# Designing a minibinder for a DUF4926 domain

A phenylalanine on one of the target's strands is the landmark of this site, with aliphatic side chains and a scattering of aspartates around it. The target is a DUF4926 domain-containing protein from Mucilaginibacter, possibly a single domain of it, and the binder is a 71-residue miniprotein. All structures and binding effects here are computed, and none has been tested by experiment.

Target sequence: MNNEELIGQHVLVHPVLWDDPAEKNGEIGMITEADLADDVIRVKFEDQKYGFYGSDSLLVFRPSNDIYEQLKQNAGQLSAEQFKDLKNIALMLDYGKEPQLLKAMEMVRENPESLEDSMISLEDKLRNAEVRQVGR

Starting binder: QVDEKLLDEAIDLVKKRLSPSIRREEVKEKVRNKVEKIFKKGIKSYSFSFKGYFFTVYIEGDLFLLTPRKQ

In the starting model, the binder's first strand pairs with the target's backbone at Phe52 and Gly54, while its second helix faces the target's Asp35, Asp38 and Asp39. Each round makes one substitution in the working design, the best binder so far, and is judged against it.

## Lys37→His

Can histidine stand in for this lysine on the binder's second helix?

The swap brings a predicted loss. Lys37 rests against the target's Asp38, whereas the histidine variant cannot be placed reliably on the target. Histidine is shorter and mostly uncharged, so it probably suits this acidic patch less well.

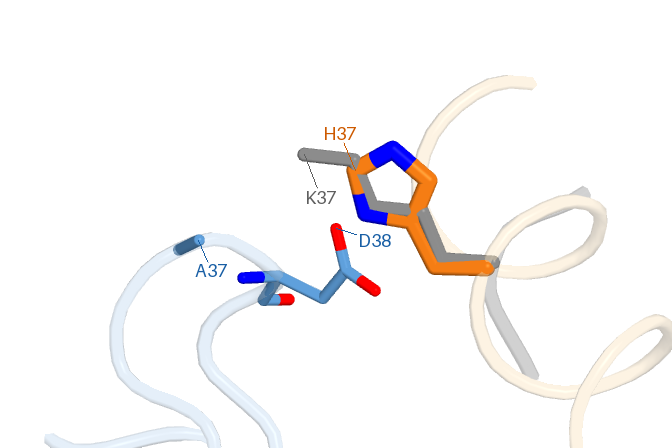
Lys37→His beside the target's Ala37 and Asp38, with the old side chain gray, the new one orange and target residues blue. In every panel, a dashed line is a polar contact in that particular model; the text goes by what most predictions agree on, which may be fewer bonds.

## Tyr58→Trp

What does a larger ring do on the binder's second strand?

Predicted binding is about level, so Tyr58 stays. Tryptophan lies against the target's Pro21 just as tyrosine does. Elsewhere, the binder's Lys37 forms a salt bridge with the target's Asp38 and its Thr67 meets Asp19, while its Lys41 stops pressing against Asp35, all to no clear net effect.

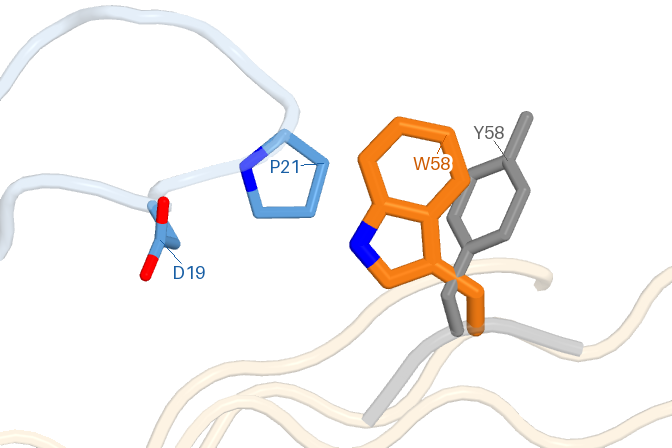
Tyr58→Trp with the target's Asp19 and Pro21.

## Lys41→Met

How does methionine fare at position 41 of the second helix?

A loss is predicted. Lys41 forms salt bridges with the target's Asp35 and Asp38 and leans on Val40. Methionine offers a similarly long chain without the charge, and the model finds no dependable placement for this binder, suggesting that shape alone is insufficient.

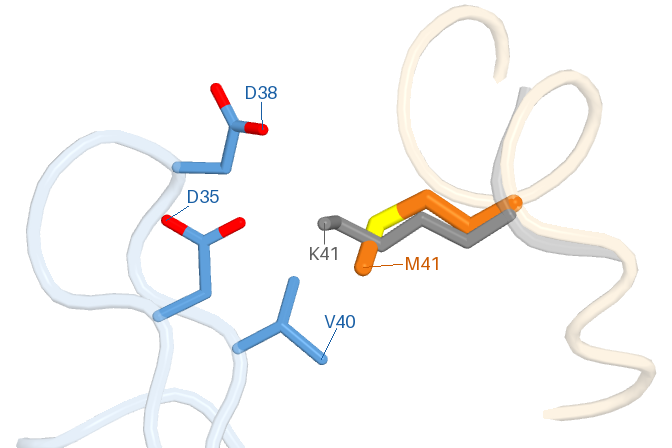
Lys41→Met with the target's Asp35, Asp38 and Val40.

## Lys41→Glu

What if the charge at that position is reversed?

The predicted loss is large, and the binding arrangement is again uncertain. Glutamate would put a carboxylate where lysine pairs with the target's Asp35 and Asp38, probably replacing attraction with repulsion.

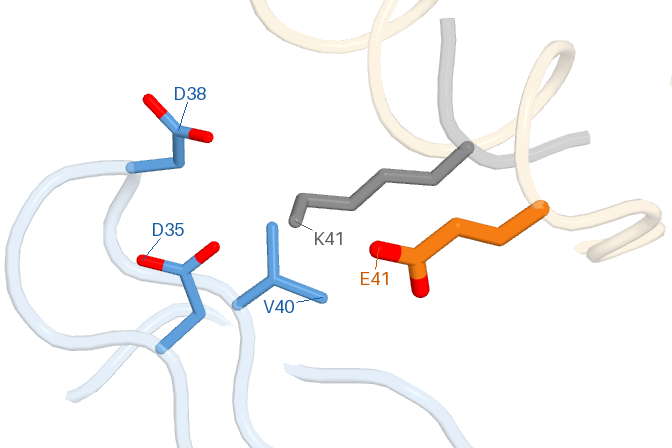
Lys41→Glu with the target's Asp35, Asp38 and Val40.

## Ile43→Ala

What happens when this side chain in a binder loop is trimmed?

Trimming it leads to a predicted loss. Ile43 sits against the ring of the target's Phe52, and with alanine the complex is no longer modeled with confidence. A lone methyl group likely covers too little of that hydrophobic surface.

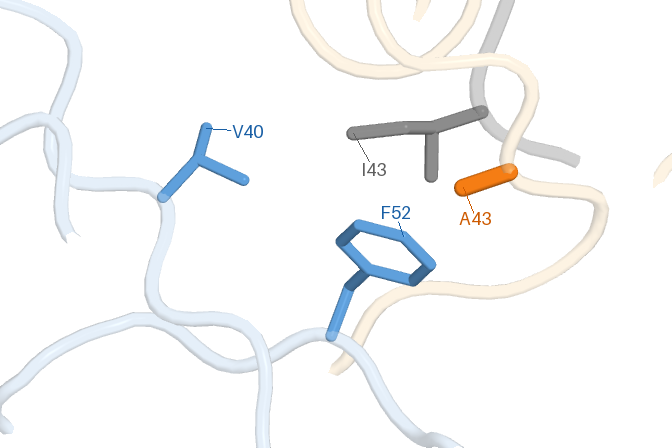
Ile43→Ala with the target's Val40 and Phe52.

## Tyr58→His

How does a smaller, more polar ring do on the second strand?

It makes no appreciable difference to the prediction, and tyrosine is retained. His58 gives up the contact with the target's Pro21 and finds no lasting replacement. Together with the tryptophan result, this suggests that the contact contributes little.

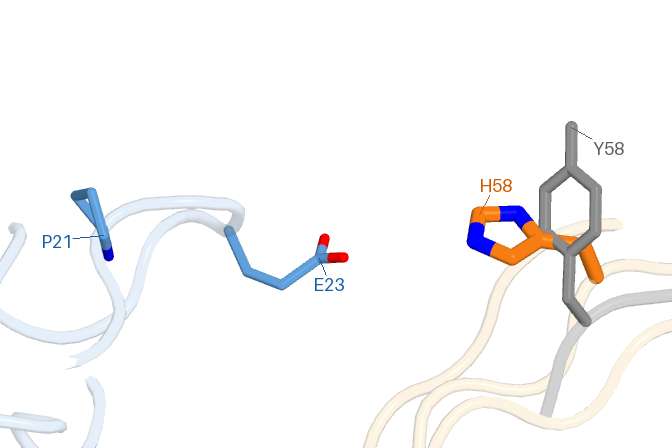
Tyr58→His with the target's Pro21 and Glu23.

## Ile43→Lys

Does lysine suit the binder's loop position 43?

This time the model predicts a large loss. The variant has no trustworthy placement, so its contacts cannot be read. Although the target is acidic, Ile43's partner is the nonpolar Phe52, and a charged, flexible chain is presumably an even poorer match for that ring than alanine.

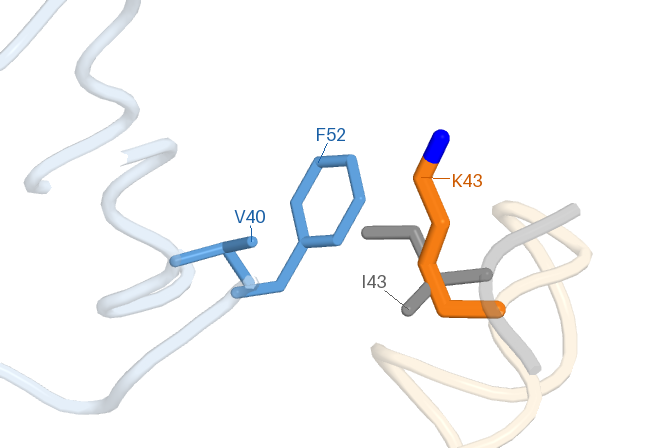
Ile43→Lys with the target's Val40 and Phe52.

## Lys41→Tyr

Can an aromatic residue take over at position 41?

Tyrosine gives a predicted loss and leaves the docking unresolved. Its hydroxyl can donate a hydrogen bond, but it cannot reproduce lysine's salt bridges with the target's Asp35 and Asp38, which may explain the result. The working design is still the starting sequence.

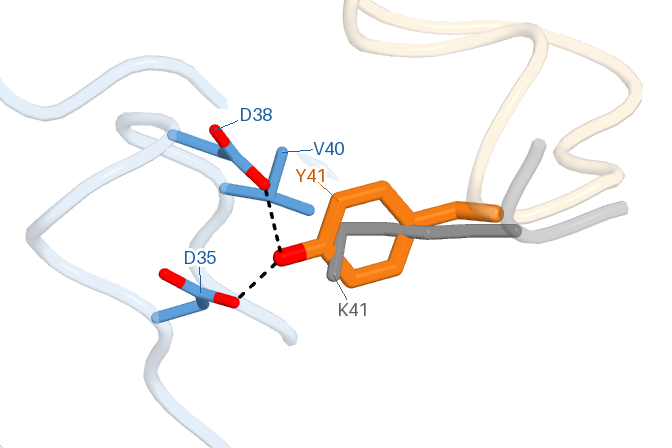
Lys41→Tyr with the target's Asp35, Asp38 and Val40.

## Ser49→Gly

What comes of removing a side chain from the binder's first strand?

The result is a large predicted gain, and Gly49 joins the working design. Serine touches the target's Asp56 and hydrogen bonds to it through the binder's backbone; glycine keeps just that bond. The binder's Arg69 also reaches the target's Val16, while its Lys41 lies less closely against Asp35. Glycine may relieve crowding or let the strand settle more comfortably, though the contacts alone do not explain so large an effect.

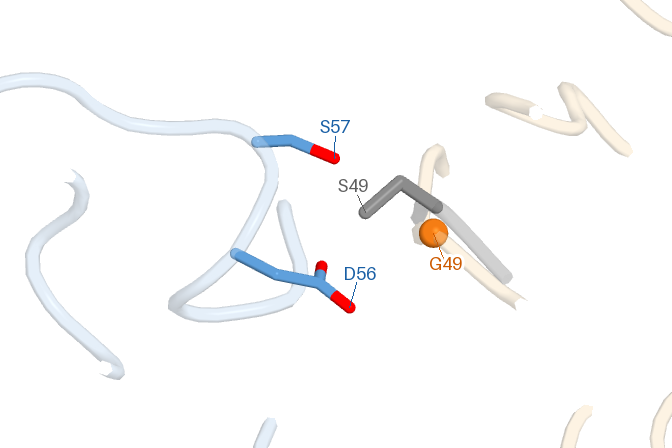
Ser49→Gly with the target's Asp56 and Ser57.

## Lys34→Glu

How does the second helix respond to an acid at position 34?

It responds with a predicted loss. Lys34 forms a salt bridge with the target's Asp39, whereas glutamate holds no consistent contact, as might be expected of like charges. The binder's Lys37 picks up the target's Val40 and a hydrogen bond to the Asp38 backbone, apparently without compensating, and its Arg69 leaves Val16.

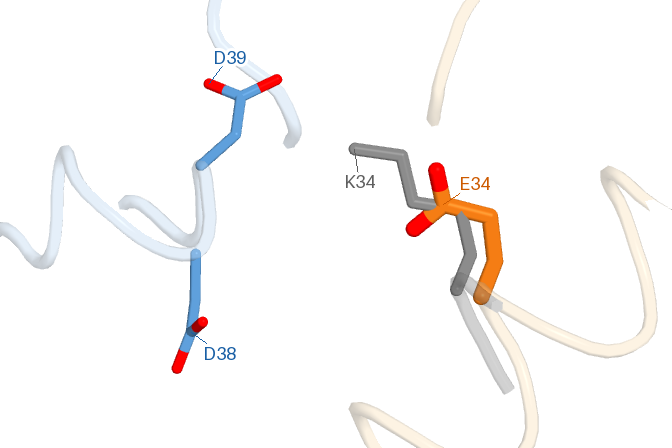
Lys34→Glu with the target's Asp38 and Asp39.

## Phe54→Tyr

What is the effect of adding a hydroxyl to this ring on the binder's second strand?

The hydroxyl comes with a predicted loss. Phe54 nestles against the target's His14, Val16, Leu17 and, in the working design, Ser57. Tyrosine keeps all but Ser57 and adds hydrogen bonds to His14 and the Asp56 backbone. Those bonds may not repay the cost of taking the hydroxyl out of water or shifting the ring.

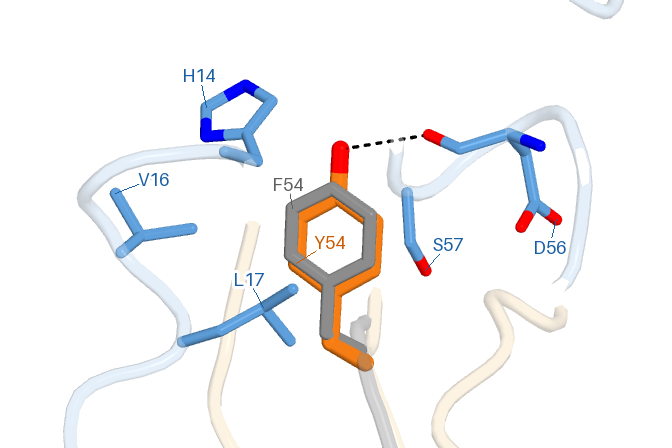
Phe54→Tyr with the target's His14, Val16, Leu17, Asp56 and Ser57.

## Arg69→Lys

Does it matter which basic residue sits here on the binder's third strand?

The prediction is essentially unchanged, and arginine remains. Both side chains lie against the target's Val16 and Trp18, and both are long and positively charged, so arginine's guanidinium group seems to offer nothing special at this stage.

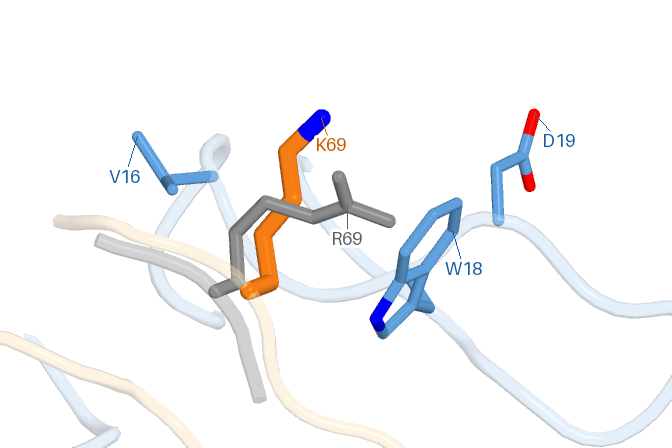
Arg69→Lys with the target's Val16, Trp18 and Asp19.

## Ser45→Glu

How does glutamate do on the binder's first strand?

It earns a predicted gain, and Glu45 is carried forward with Gly49. Serine touches the target's Pro21, while glutamate only grazes Phe52. The binder's Thr56 also leaves Pro21, and its Arg69 leaves Trp18. In the updated working design, that arginine lies against the target's Val16 and Leu17 and forms a salt bridge with Asp19. Glutamate's own contact explains little, so the benefit may be indirect.

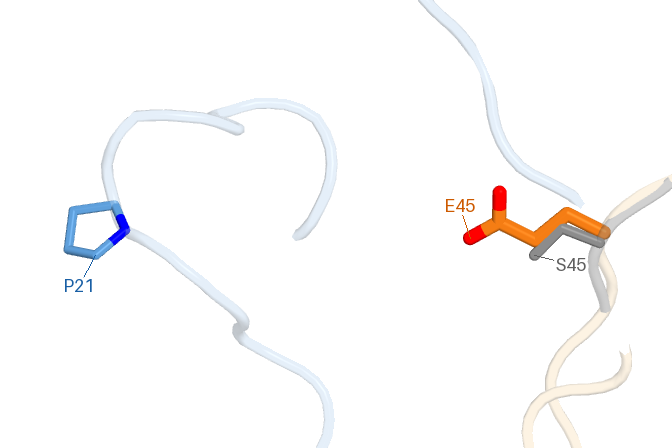
Ser45→Glu with the target's Pro21.

## Lys34→Phe

Can a hydrophobic ring serve at position 34 of the second helix?

A large predicted loss follows. Phenylalanine merely brushes the target's Asp38 and Asp39, and lysine's salt bridge with Asp39 is gone. The binder's Arg69 also loses its bridge to the target's Asp19, although its Tyr46 gains a hydrogen bond to the Gly54 backbone. Since glutamate also does worse than lysine here, the positive charge is probably what matters.

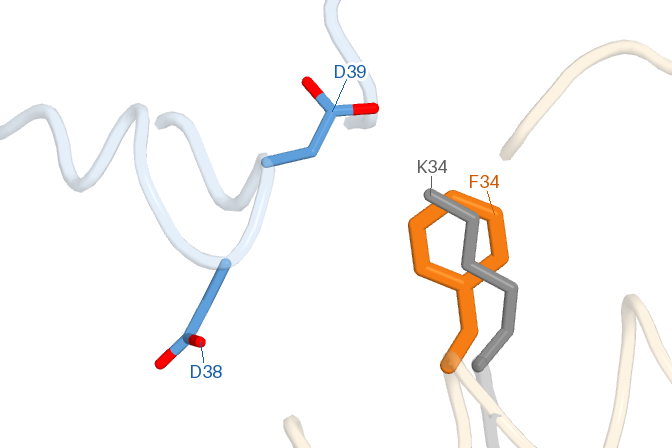
Lys34→Phe with the target's Asp38 and Asp39.

## Arg69→Met

What happens if position 69 keeps a long chain but becomes neutral?

Predicted binding suffers a large loss. Methionine still touches the target's Leu17 and lies against Asp19 and Asp20, but gives up Val16 and the salt bridge with Asp19. Lysine's earlier tolerance, though seen before Glu45 was added, supports the inference that a positive charge belongs beside this acidic loop.

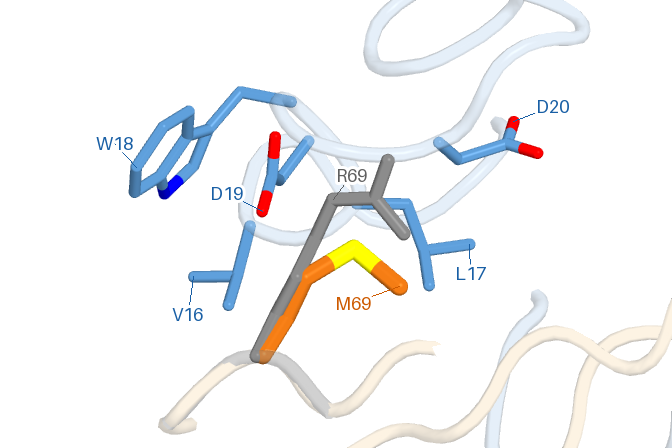
Arg69→Met with the target's Val16, Leu17, Trp18, Asp19 and Asp20.

## Tyr46→Phe

What does removing the hydroxyl from this first-strand tyrosine do?

This small chemical change produces a large predicted loss. Phenylalanine preserves the ring's contacts with the target's Val40, Phe52, Tyr53 and Gly54, but the hydrogen bond to the Asp39 backbone disappears. With the other contacts intact, that bond is the likeliest explanation.

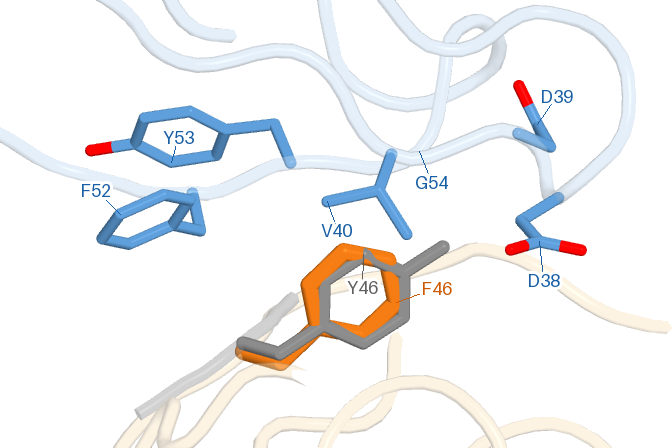
Tyr46→Phe with the target's Asp38, Asp39, Val40, Phe52, Tyr53 and Gly54.

## Tyr46→Leu

How does an aliphatic side chain perform in the same place?

Leucine also incurs a large predicted loss. It reaches only the target's Phe52 and Tyr53, giving up Val40, Gly54 and the bond to the Asp39 backbone. The binder's Lys41 settles against the target's Asp35, but its Arg69 loses the Asp19 salt bridge. The missing hydroxyl is common to both replacements, and leucine probably fills the space less well too.

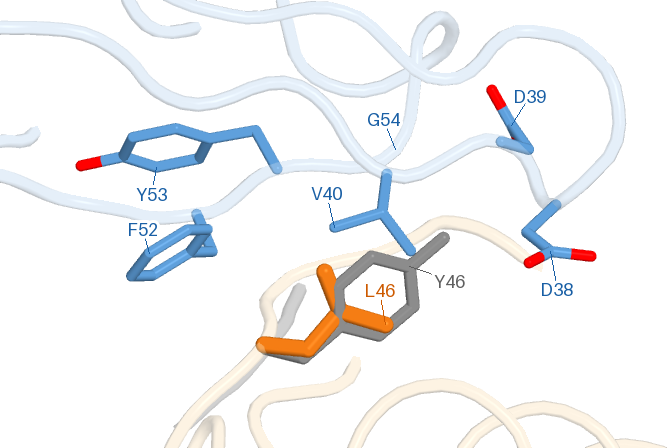
Tyr46→Leu with the target's Asp38, Asp39, Val40, Phe52, Tyr53 and Gly54.

## Lys41→Gln

Is a neutral amide a match for lysine at position 41?

The model points to a large loss. Glutamine hydrogen bonds to the target's Asp38 but forfeits the salt bridges with Asp35 and Asp38 and the contact with Val40. A new bond from the binder's Tyr46 to the target's Gly54 backbone does not make up for this. Every replacement tried here removes the positive charge, which appears to be the key property.

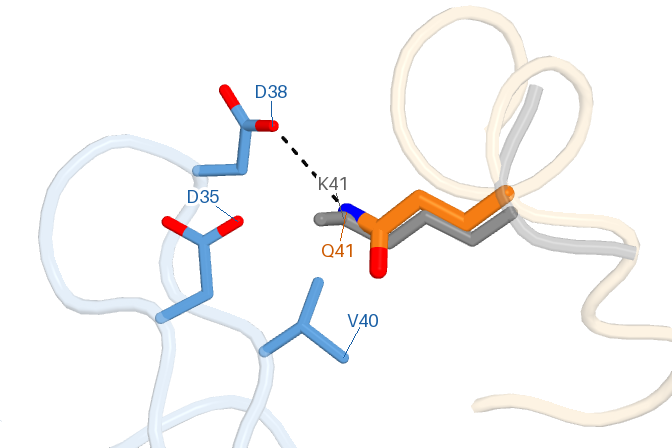
Lys41→Gln with the target's Asp35, Asp38 and Val40.

## What this target wants from a binder

The best design overall is the starting binder with Ser45→Glu + Ser49→Gly. It shows a large predicted gain over the start, and its interface is modeled with confidence.

Final binder: QVDEKLLDEAIDLVKKRLSPSIRREEVKEKVRNKVEKIFKKGIKEYSFGFKGYFFTVYIEGDLFLLTPRKQ

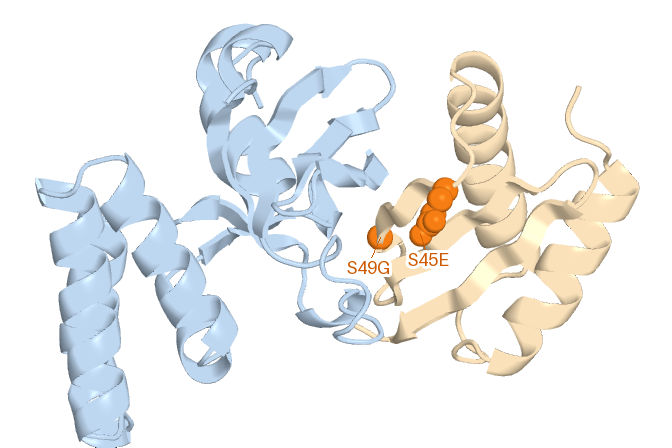
The whole final complex, with the target pale blue, the binder pale orange and the side chains that differ from the start as orange spheres.

The predictions favor positive charges facing the target's aspartates: the binder's Lys34 at Asp39, Lys41 at Asp35 and Asp38, and Arg69 at Asp19, with Lys37 alongside Asp38. Neutral or acidic replacements at these positions all bring predicted losses.

In the middle of the interface, the binder's Ser47 pairs backbone to backbone with the target's Phe52 and Gly54, though this position is never varied. Next to it, the models favor tyrosine at binder position 46, its ring against the target's Val40, Phe52 and Tyr53 and its hydroxyl bonded to the Asp39 backbone. They also favor nonpolar side chains at binder positions 43 and 54, with isoleucine covering the target's Phe52 and phenylalanine against His14, Val16 and Leu17.

Glycine is preferred to serine at binder position 49, beside the target's Asp56, and glutamate to serine at 45 for less clear reasons, while 58 tolerates each ring tried. Besides stripping the positive charges, the predictions argue against shrinking or charging the binder's Ile43, removing the hydroxyl from its Tyr46, or adding one to its Phe54.